# Design review: a minibinder for a Rhodococcus GlcG/HbpS family heme-binding protein

Target, a GlcG/HbpS family heme-binding protein from Rhodococcus: MTHPSALPHEERETLTYLASSLELSTDALNTMIRAATDCAAAAGSTVSVHVVDSSAVSVAYIKMHGAHQGSGALAHDKAWTTASFGGRGTEELGDWLATVDQPTRDAILRRPRFTILPGGVPIWDGEVLVGAVGVSGGPGDVDVACARAALRAIGVAENGK

Starting binder: SDDEVEAEVTVELPLGNSEATVEVEVDGDAEVEINLKVEVEDVEVDVEVDDKGLDYLILFRRKDGKVKVTIYIFRRK

Predicted complex (target, then binder):
């Protein structure tokens, strides 16, 4: 008996309206979260970490004991902002906003969740945006370092190439 | 250093306007209450824990109109 699942998919490959997408695995999310919180602990900080997918939908969240209550919402805002605005980190978006005129800046900054606070870092696999990490609760440079530690732990980049 | 997992809880909720409260007893006296509010675009989490050095990790997985929420409660070092 032949294996129907082994049939070639050439007819499906000629269809241009179908696409696949990538998701972070549960193991990757656990690894990222552990790396970010270890980094925070080593710096003497307590943080919240929020991970979203490429559609800015939440996929992981941790609040370390001692992190300020507002850090959870801010970590989410940073991750959401990063994924929603082209996979650009919150610091990069802040630099960009400094170059636009005031009406444009004001309109963007009024978005309910939008933030340029340091600590939002995109997750790229080559030219594919996979998601974003937001970290909040420490100094801005610590928040960014923790987000980057999460990416290094699973070997992904923060720049699309 | 190894984290000690105190509890692991899994709950599935439909996407849209659904809510759940998860209560977990940890080490006899500790109690963690996790309130989940699931909307189409957002999951909101409110956690109340005893101040005994507990951390929590929440994972969300969406499939087939539901979200699977896995909650780990642990003590760092």
């Amino acid at each position: 008996m032949t294996h129907p699942s082994a049939l070639p998919h050439e007819e499906r490959e000629t269809l241009t309206y179908l696409a696949s997408s990538l998701e972070l695995s549960t193991d990757a999310l656990n690894t990222m979260i552990r790396a970010a919180t270890d980094c925070a602990a080593a710096a003497g900080s307590t943080v919240s970490v929020h991970v979203v997918d490429s559609s800015a939908v939440s996929v992981a969240y941790i609040k370390m004991h001692g992190a300020h209550q507002g850090s959870g919402a801010l970590a989410h805002d940073k991750a959401w902002t990063t994924a929603s605005f082209g996979g650009r980190g919150t610091e990069e978006l802040g630099d960009w906003l400094a170059t636009v005129d005031q009406p444009t800046r004001d309109a963007i900054l009024r978005r309910p969740r939008f933030t340029i606070l340091p600590g939002g870092v995109p997750i790229w696999d080559g030219e594919v945006l996979v998601g974003a990490v937001g970290v909040s609760g420490g100094p801005g440079d610590v928040d960014v370092a923790c987000a980057r530690a999460a990416l290094r732990a699973i070997g992904v980049a923060e720049n699309g190439k | 250093s190894d984290d000690e997992v105190e509890a692991e809880v899994t709950v599935e909720l439909p996407l849209g306007n659904s809510e759940a409260t998860v209560e977990v007893e940890v080490d006899g006296d500790a109690e963690v209450e996790i309130n989940l509010k699931v909307e189409v675009e957002d999951v909101e989490v409110d956690v109340e824990v005893d101040d005994k050095g507990l951390d929590y990790l929440i994972l969300f997985r969406r499939k087939d109109g539901k979200v699977k929420v896995t909650i780990y409660i642990f003590r760092r070092k």

All structures and binding effects described here are computed predictions, not laboratory measurements.

## Step 1: Asp3 to Met and Arg61 to Ala

The binder's Asp3 forms a loop salt bridge with target Arg34, while its Arg61 pairs with target Glu23 and hydrogen-bonds to Thr26. Computationally, the variant binds less well than the starting design. It has no reliable placement, perhaps because two salt bridges disappear at once.

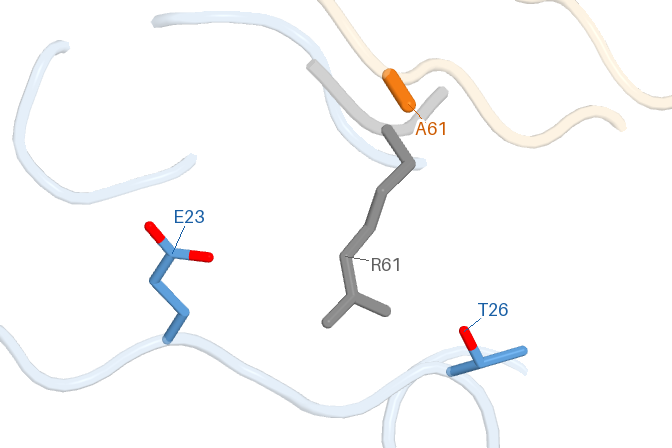
Arg61 to Ala near target Glu23 and Thr26, with the old side chain gray, the new one orange and target residues blue. Each close-up shows one of several predicted models, with close polar atoms joined by dashes; the description keeps to bonds found in a majority of the models.

## Step 2: Leu57 to Phe and Arg61 to His

Binder Leu57 rests against target Ile33 and Ile62, and Arg61 again reaches target Glu23 and Thr26. In silico, these substitutions should lower affinity. The pose becomes uncertain; a crowded ring at 57 or lost reach at 61 could be responsible.

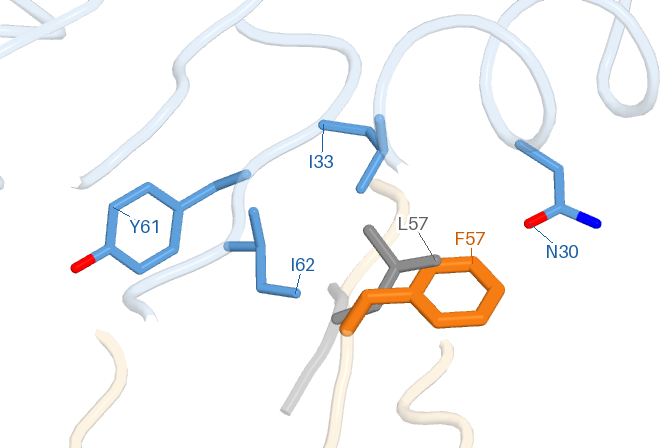
Leu57 to Phe, with target Asn30, Ile33, Tyr61 and Ile62.

## Step 3: Leu54 to Lys

Leu54, in a binder loop, only grazes target His65. The predicted effect on engagement is an improvement, making this the current lead. Lysine is equally peripheral, while binder Val45 gains target Tyr61 and binder Phe74 leaves target Ile62. A charged side chain may suit this outlying position, but the contacts offer no clear explanation.

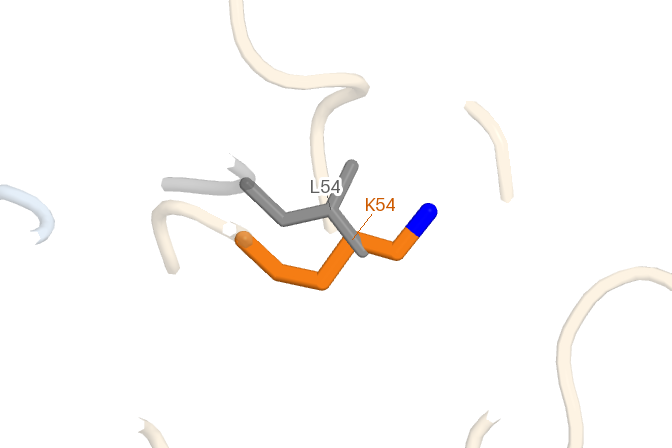
Leu54 to Lys, with no target residue close enough to draw.

## Step 4: Ile58 to Phe

Ile58, in the binder's fifth strand, lies against target Tyr61 and hydrogen-bonds to it backbone to backbone. In the Phe58 variant, predicted recognition improves, and it becomes the current lead. Both contacts persist, so the gain probably comes from a ring fitting better against the tyrosine.

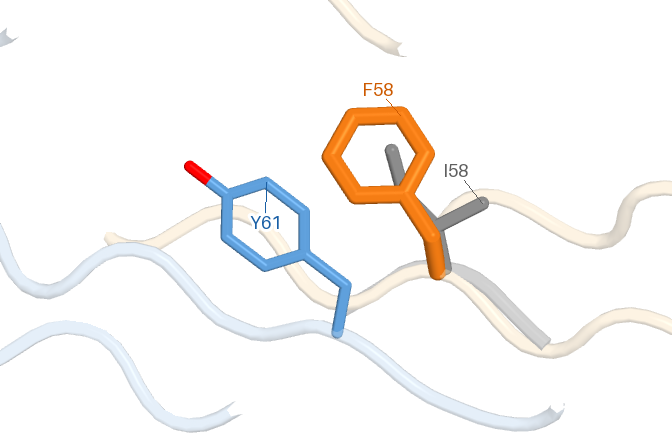
Ile58 to Phe beside target Tyr61.

## Step 5: Val47 to Ala and Phe60 to Tyr

Binder Val47 brushes target Gln69. Binder Phe60 covers target Ser58 through Tyr61 and pairs with the Val59 backbone. The computed verdict is neutral, and the current lead stays. Contacts are unchanged, suggesting room for a hydroxyl at 60 and little need for bulk at 47.

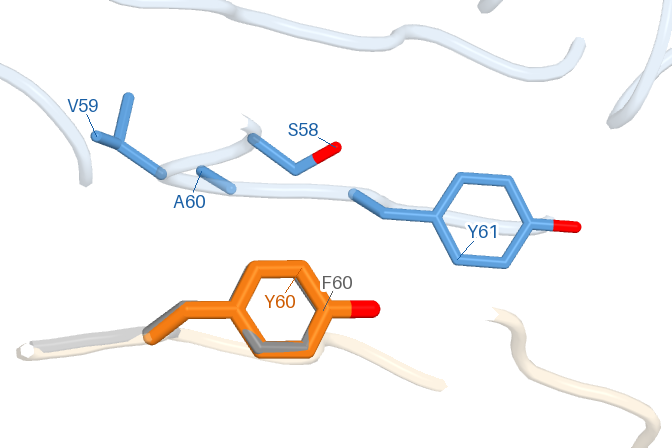
Phe60 to Tyr, with target Ser58, Val59, Ala60 and Tyr61.

## Step 6: Arg76 to Asn

In the current lead, the binder's loop residue Arg76 has no lasting target contact. With asparagine there, engagement will likely be preserved, and the substitution is not kept. Asparagine finds no stable partner either, so little seems at stake.

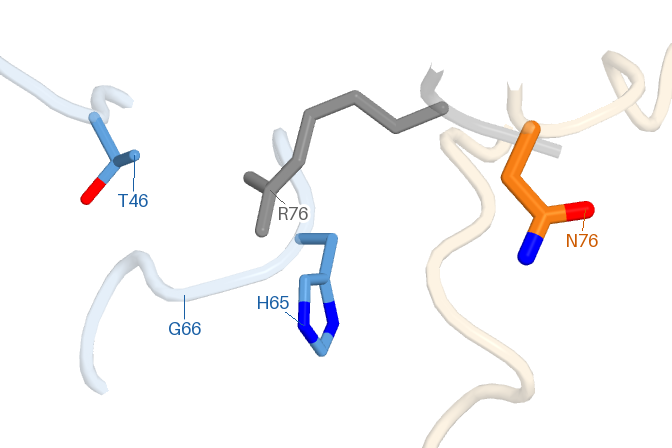
Arg76 to Asn, with target Thr46, His65 and Gly66.

## Step 7: Tyr56 to Asp

Binder Tyr56 makes a backbone hydrogen bond with target Lys63. Computationally, the Asp56 binder compares very unfavorably with the current lead. No dependable pose emerges. Aspartate is a poor strand former and may unsettle the pairing, despite the lysine nearby.

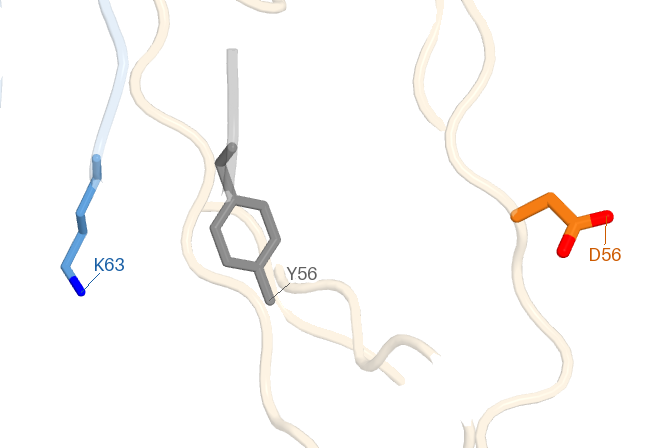
Tyr56 to Asp near target Lys63, with the variant laid onto the earlier design's pose.

## Step 8: Phe58 to Trp

Binder Phe58 meets target Tyr61 through both ring and backbone. In silico, tryptophan should lower affinity. It keeps both contacts, and binder Leu59 gains target Leu29, but binder Tyr56 loses its bond to Lys63 and Phe60 loses Tyr61. The larger ring probably displaces the strand.

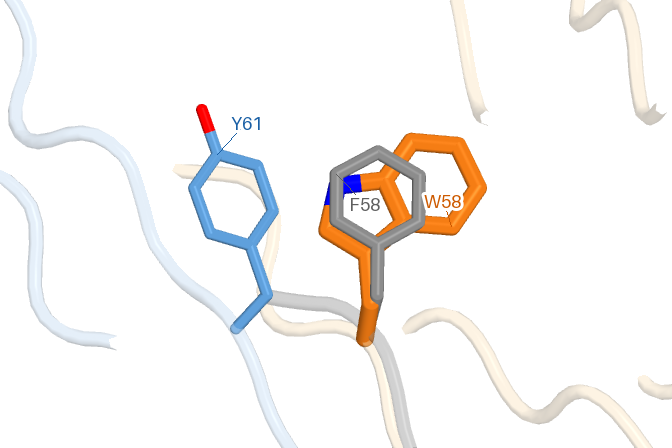
Phe58 to Trp beside target Tyr61.

## Step 9: Leu57 to Thr

Binder Leu57 sits between the target's helical Ile33 and strand Ile62. Threonine's predicted effect is sharply reduced engagement. The binder can no longer be placed reliably, plausibly because a short, polar side chain leaves this hydrophobic site unfilled.

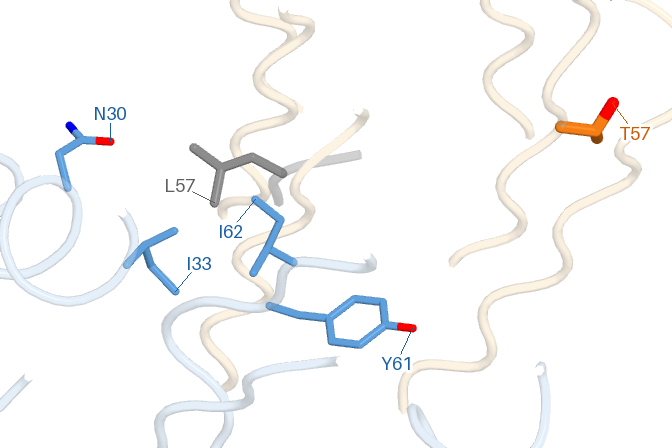
Leu57 to Thr laid onto the earlier design's pose, with target Asn30, Ile33, Tyr61 and Ile62.

## Step 10: Val47 to Asn

Val47, in the binder's fourth strand, makes slight contact with target Gln69. Predicted recognition by the Asn47 variant about equals that of the current lead, which stays. Asparagine has no consistent contact, binder Asp42 loses its salt bridge to target Arg113, and binder Phe60 leaves target Tyr61. These contacts appear dispensable here.

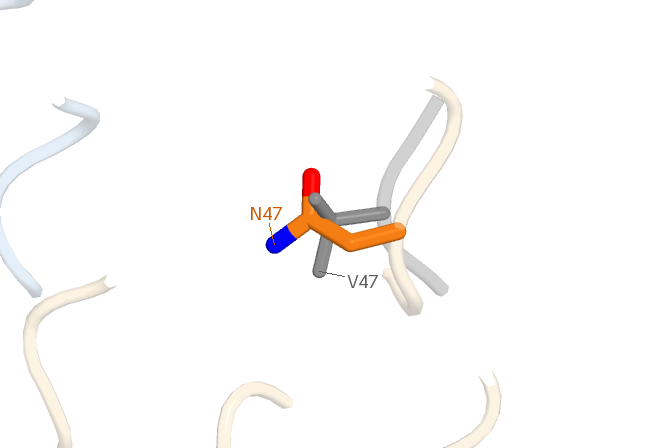
Val47 to Asn, with no target residue within drawing range.

## Step 11: Asp51 to Gly and Leu59 to Met

Binder Asp51 skims target His65 from a loop, and binder Leu59 contacts target Ala60. The computed verdict is a gain, and both substitutions enter the current lead. Gly51 stays marginal, Met59 now reaches Leu29 and Asn30 on the target helix, and binder Arg61 loses a bond to the target's Leu24 backbone. Methionine's reach or glycine's flexibility could help; neither is tested alone.

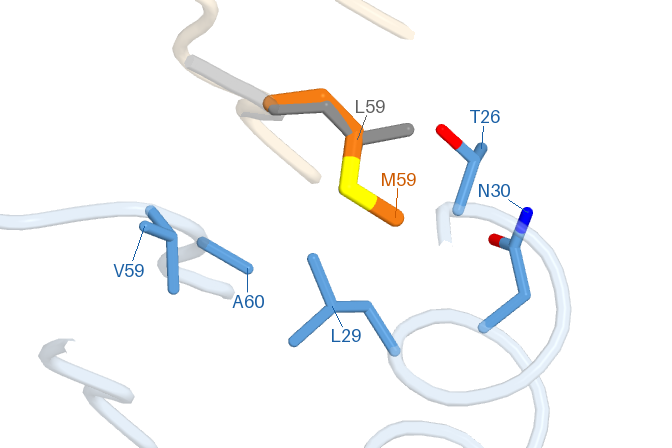
Leu59 to Met, with target Thr26, Leu29, Asn30, Val59 and Ala60.

## Step 12: Tyr56 to Phe

Binder Tyr56 still pairs with the backbone of target Lys63. If the binder takes on phenylalanine, engagement will likely be impaired. Phe56 only grazes target Tyr61, Ile62 and Lys63, the backbone bond goes, and binder Asp55 loses target Met64. Why removing a hydroxyl loosens this stretch is unclear.

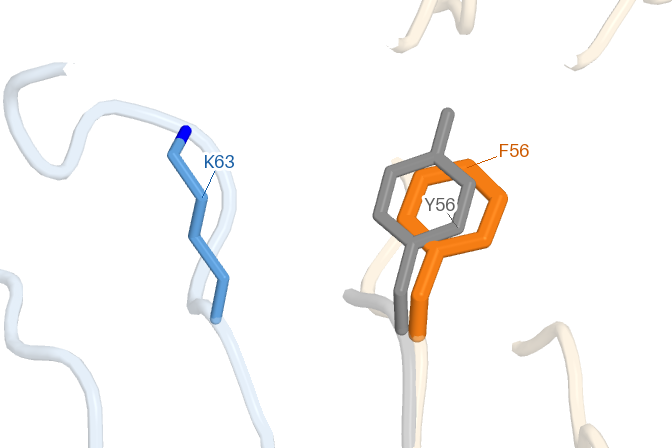
Tyr56 to Phe near target Lys63.

## Step 13: Glu41 to Arg and Asp42 to Glu

Binder Glu41 lightly touches target Val57, while binder Asp42 hydrogen-bonds to target Ser58 and pairs with Arg113. Computationally, the variant binds less well than the current lead. Arg41 bonds to the target's Ser55 backbone; Glu42 keeps Arg113 and meets His76 but loses Ser58. That loss, or added positive charge near Arg113, may outweigh the new contacts.

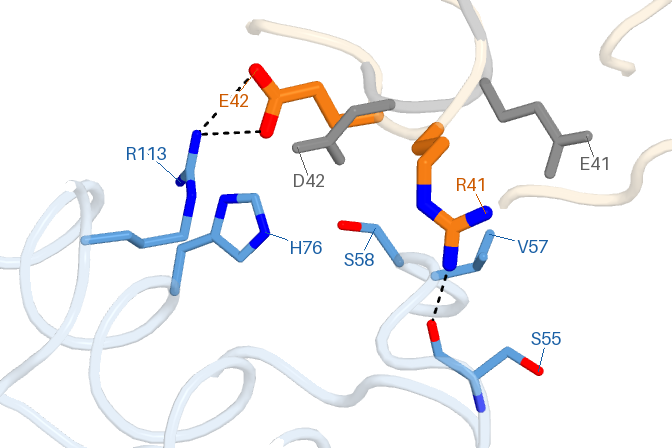
Glu41 to Arg and Asp42 to Glu, with target Ser55, Val57, Ser58, His76 and Arg113.

## Step 14: Leu57 to Met

Binder Leu57 remains against target Ile33 and Ile62. In silico, methionine should weaken binding. It retains both partners, but binder Val45 and Phe60 lose target Tyr61, and binder Gly53 loses its backbone bond to His65. Leucine's branched shape seems to matter beyond hydrophobicity alone.

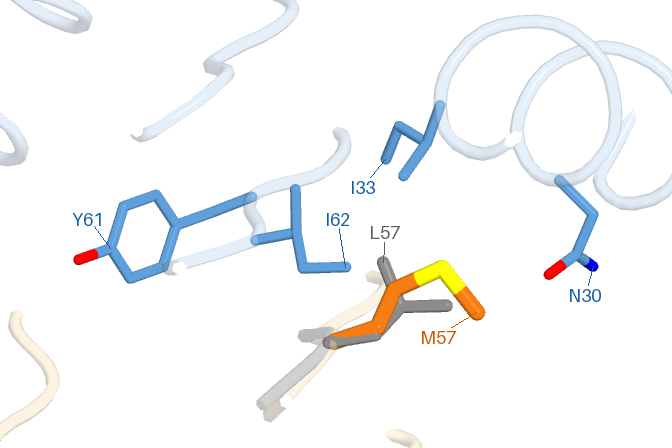
Leu57 to Met, with target Asn30, Ile33, Tyr61 and Ile62.

## Step 15: Phe58 to Asn

Binder Phe58 supplies packing and a backbone bond at target Tyr61. Asparagine's predicted effect is a large drop in engagement. No trustworthy pose remains, probably because a small amide neither covers the tyrosine nor favors a strand.

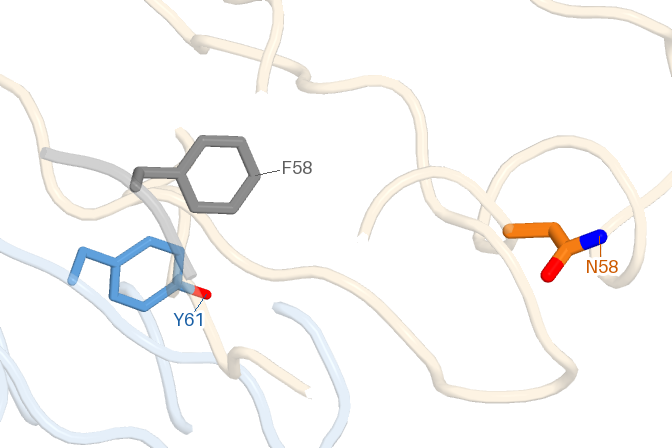
Phe58 to Asn beside target Tyr61, with the variant laid onto the earlier design's pose.

## Step 16: Glu41 to Asp, Gly53 to Glu and Tyr56 to Val

Binder Glu41 brushes target Val57, while binder Gly53 and Tyr56 make backbone bonds to target His65 and Lys63, respectively. Predicted recognition improves in this variant, which becomes the current lead. Asp41 stays peripheral, Glu53 lies against His65, binder Lys54 gains a backbone bond to His65, and Val56 keeps the Lys63 pairing. Binder Arg76 loses contacts it has by now formed with target Thr37 and Asp38. Valine's strand preference and the His65 packing may help, but credit cannot be divided.

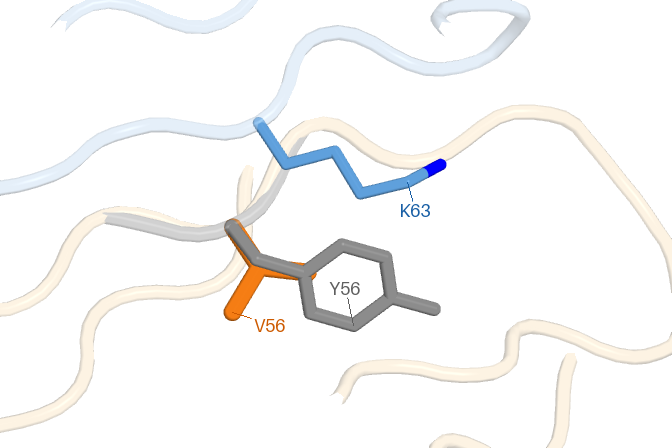
Tyr56 to Val near target Lys63.

## Step 17: Asp42 to Glu, Lys54 to Leu and Arg61 to Asp

Binder Asp42 hydrogen-bonds to target Ser58 and His76, binder Lys54 to target His65, and binder Arg61 to target Thr26. The computed verdict is neutral, so the current lead stays. Glu42 keeps only a Ser58 bond, Leu54 hardly reaches His65, Asp61 has no stable partner, and binder Phe60 leaves target Tyr61. These outer polar contacts seem expendable in this background, though the substitutions could offset each other.

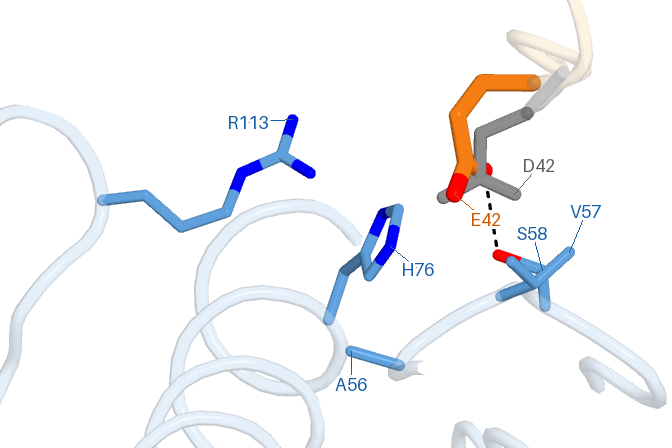
Asp42 to Glu, with target Ala56, Val57, Ser58, His76 and Arg113.

## The resulting design

The best design comes from step 16 and carries Asp41, Gly51, Glu53, Lys54, Val56, Phe58 and Met59. Its interface is confidently modelled, and it is predicted to bind far better than the start.

Final binder: SDDEVEAEVTVELPLGNSEATVEVEVDGDAEVEINLKVEVDDVEVDVEVDGKEKDVLFMFRRKDGKVKVTIYIFRRK

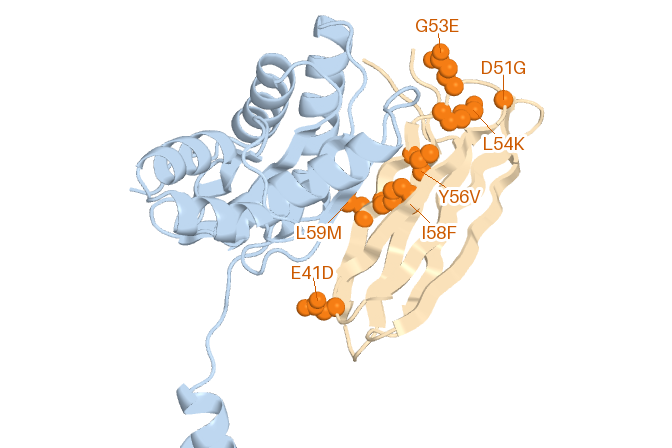
The final complex, with the target pale blue, the binder pale orange and side chains that differ from the start as orange spheres.

## What this target wants

The predictions favor a binder strand whose positions 56, 58 and 60 pair with the backbone of target Lys63, Tyr61 and Val59. Binder position 57 favors leucine against target Ile33 and Ile62. Position 58 favors phenylalanine against target Tyr61, and 60 appears to accept phenylalanine or tyrosine. Valine at 56 and methionine at 59, reaching target Leu29 and Asn30, both belong to improved combinations.

Around this core, the binder's loop at 53 to 54 meets target His65, and an acid at 42 bonds to target Ser58. Binder positions 47 and 76 look tolerant, and the early salt bridges need not survive. The predictions argue most strongly against short polar side chains at binder positions 56 to 58, and also against phenylalanine at 56, methionine at 57 and tryptophan at 58.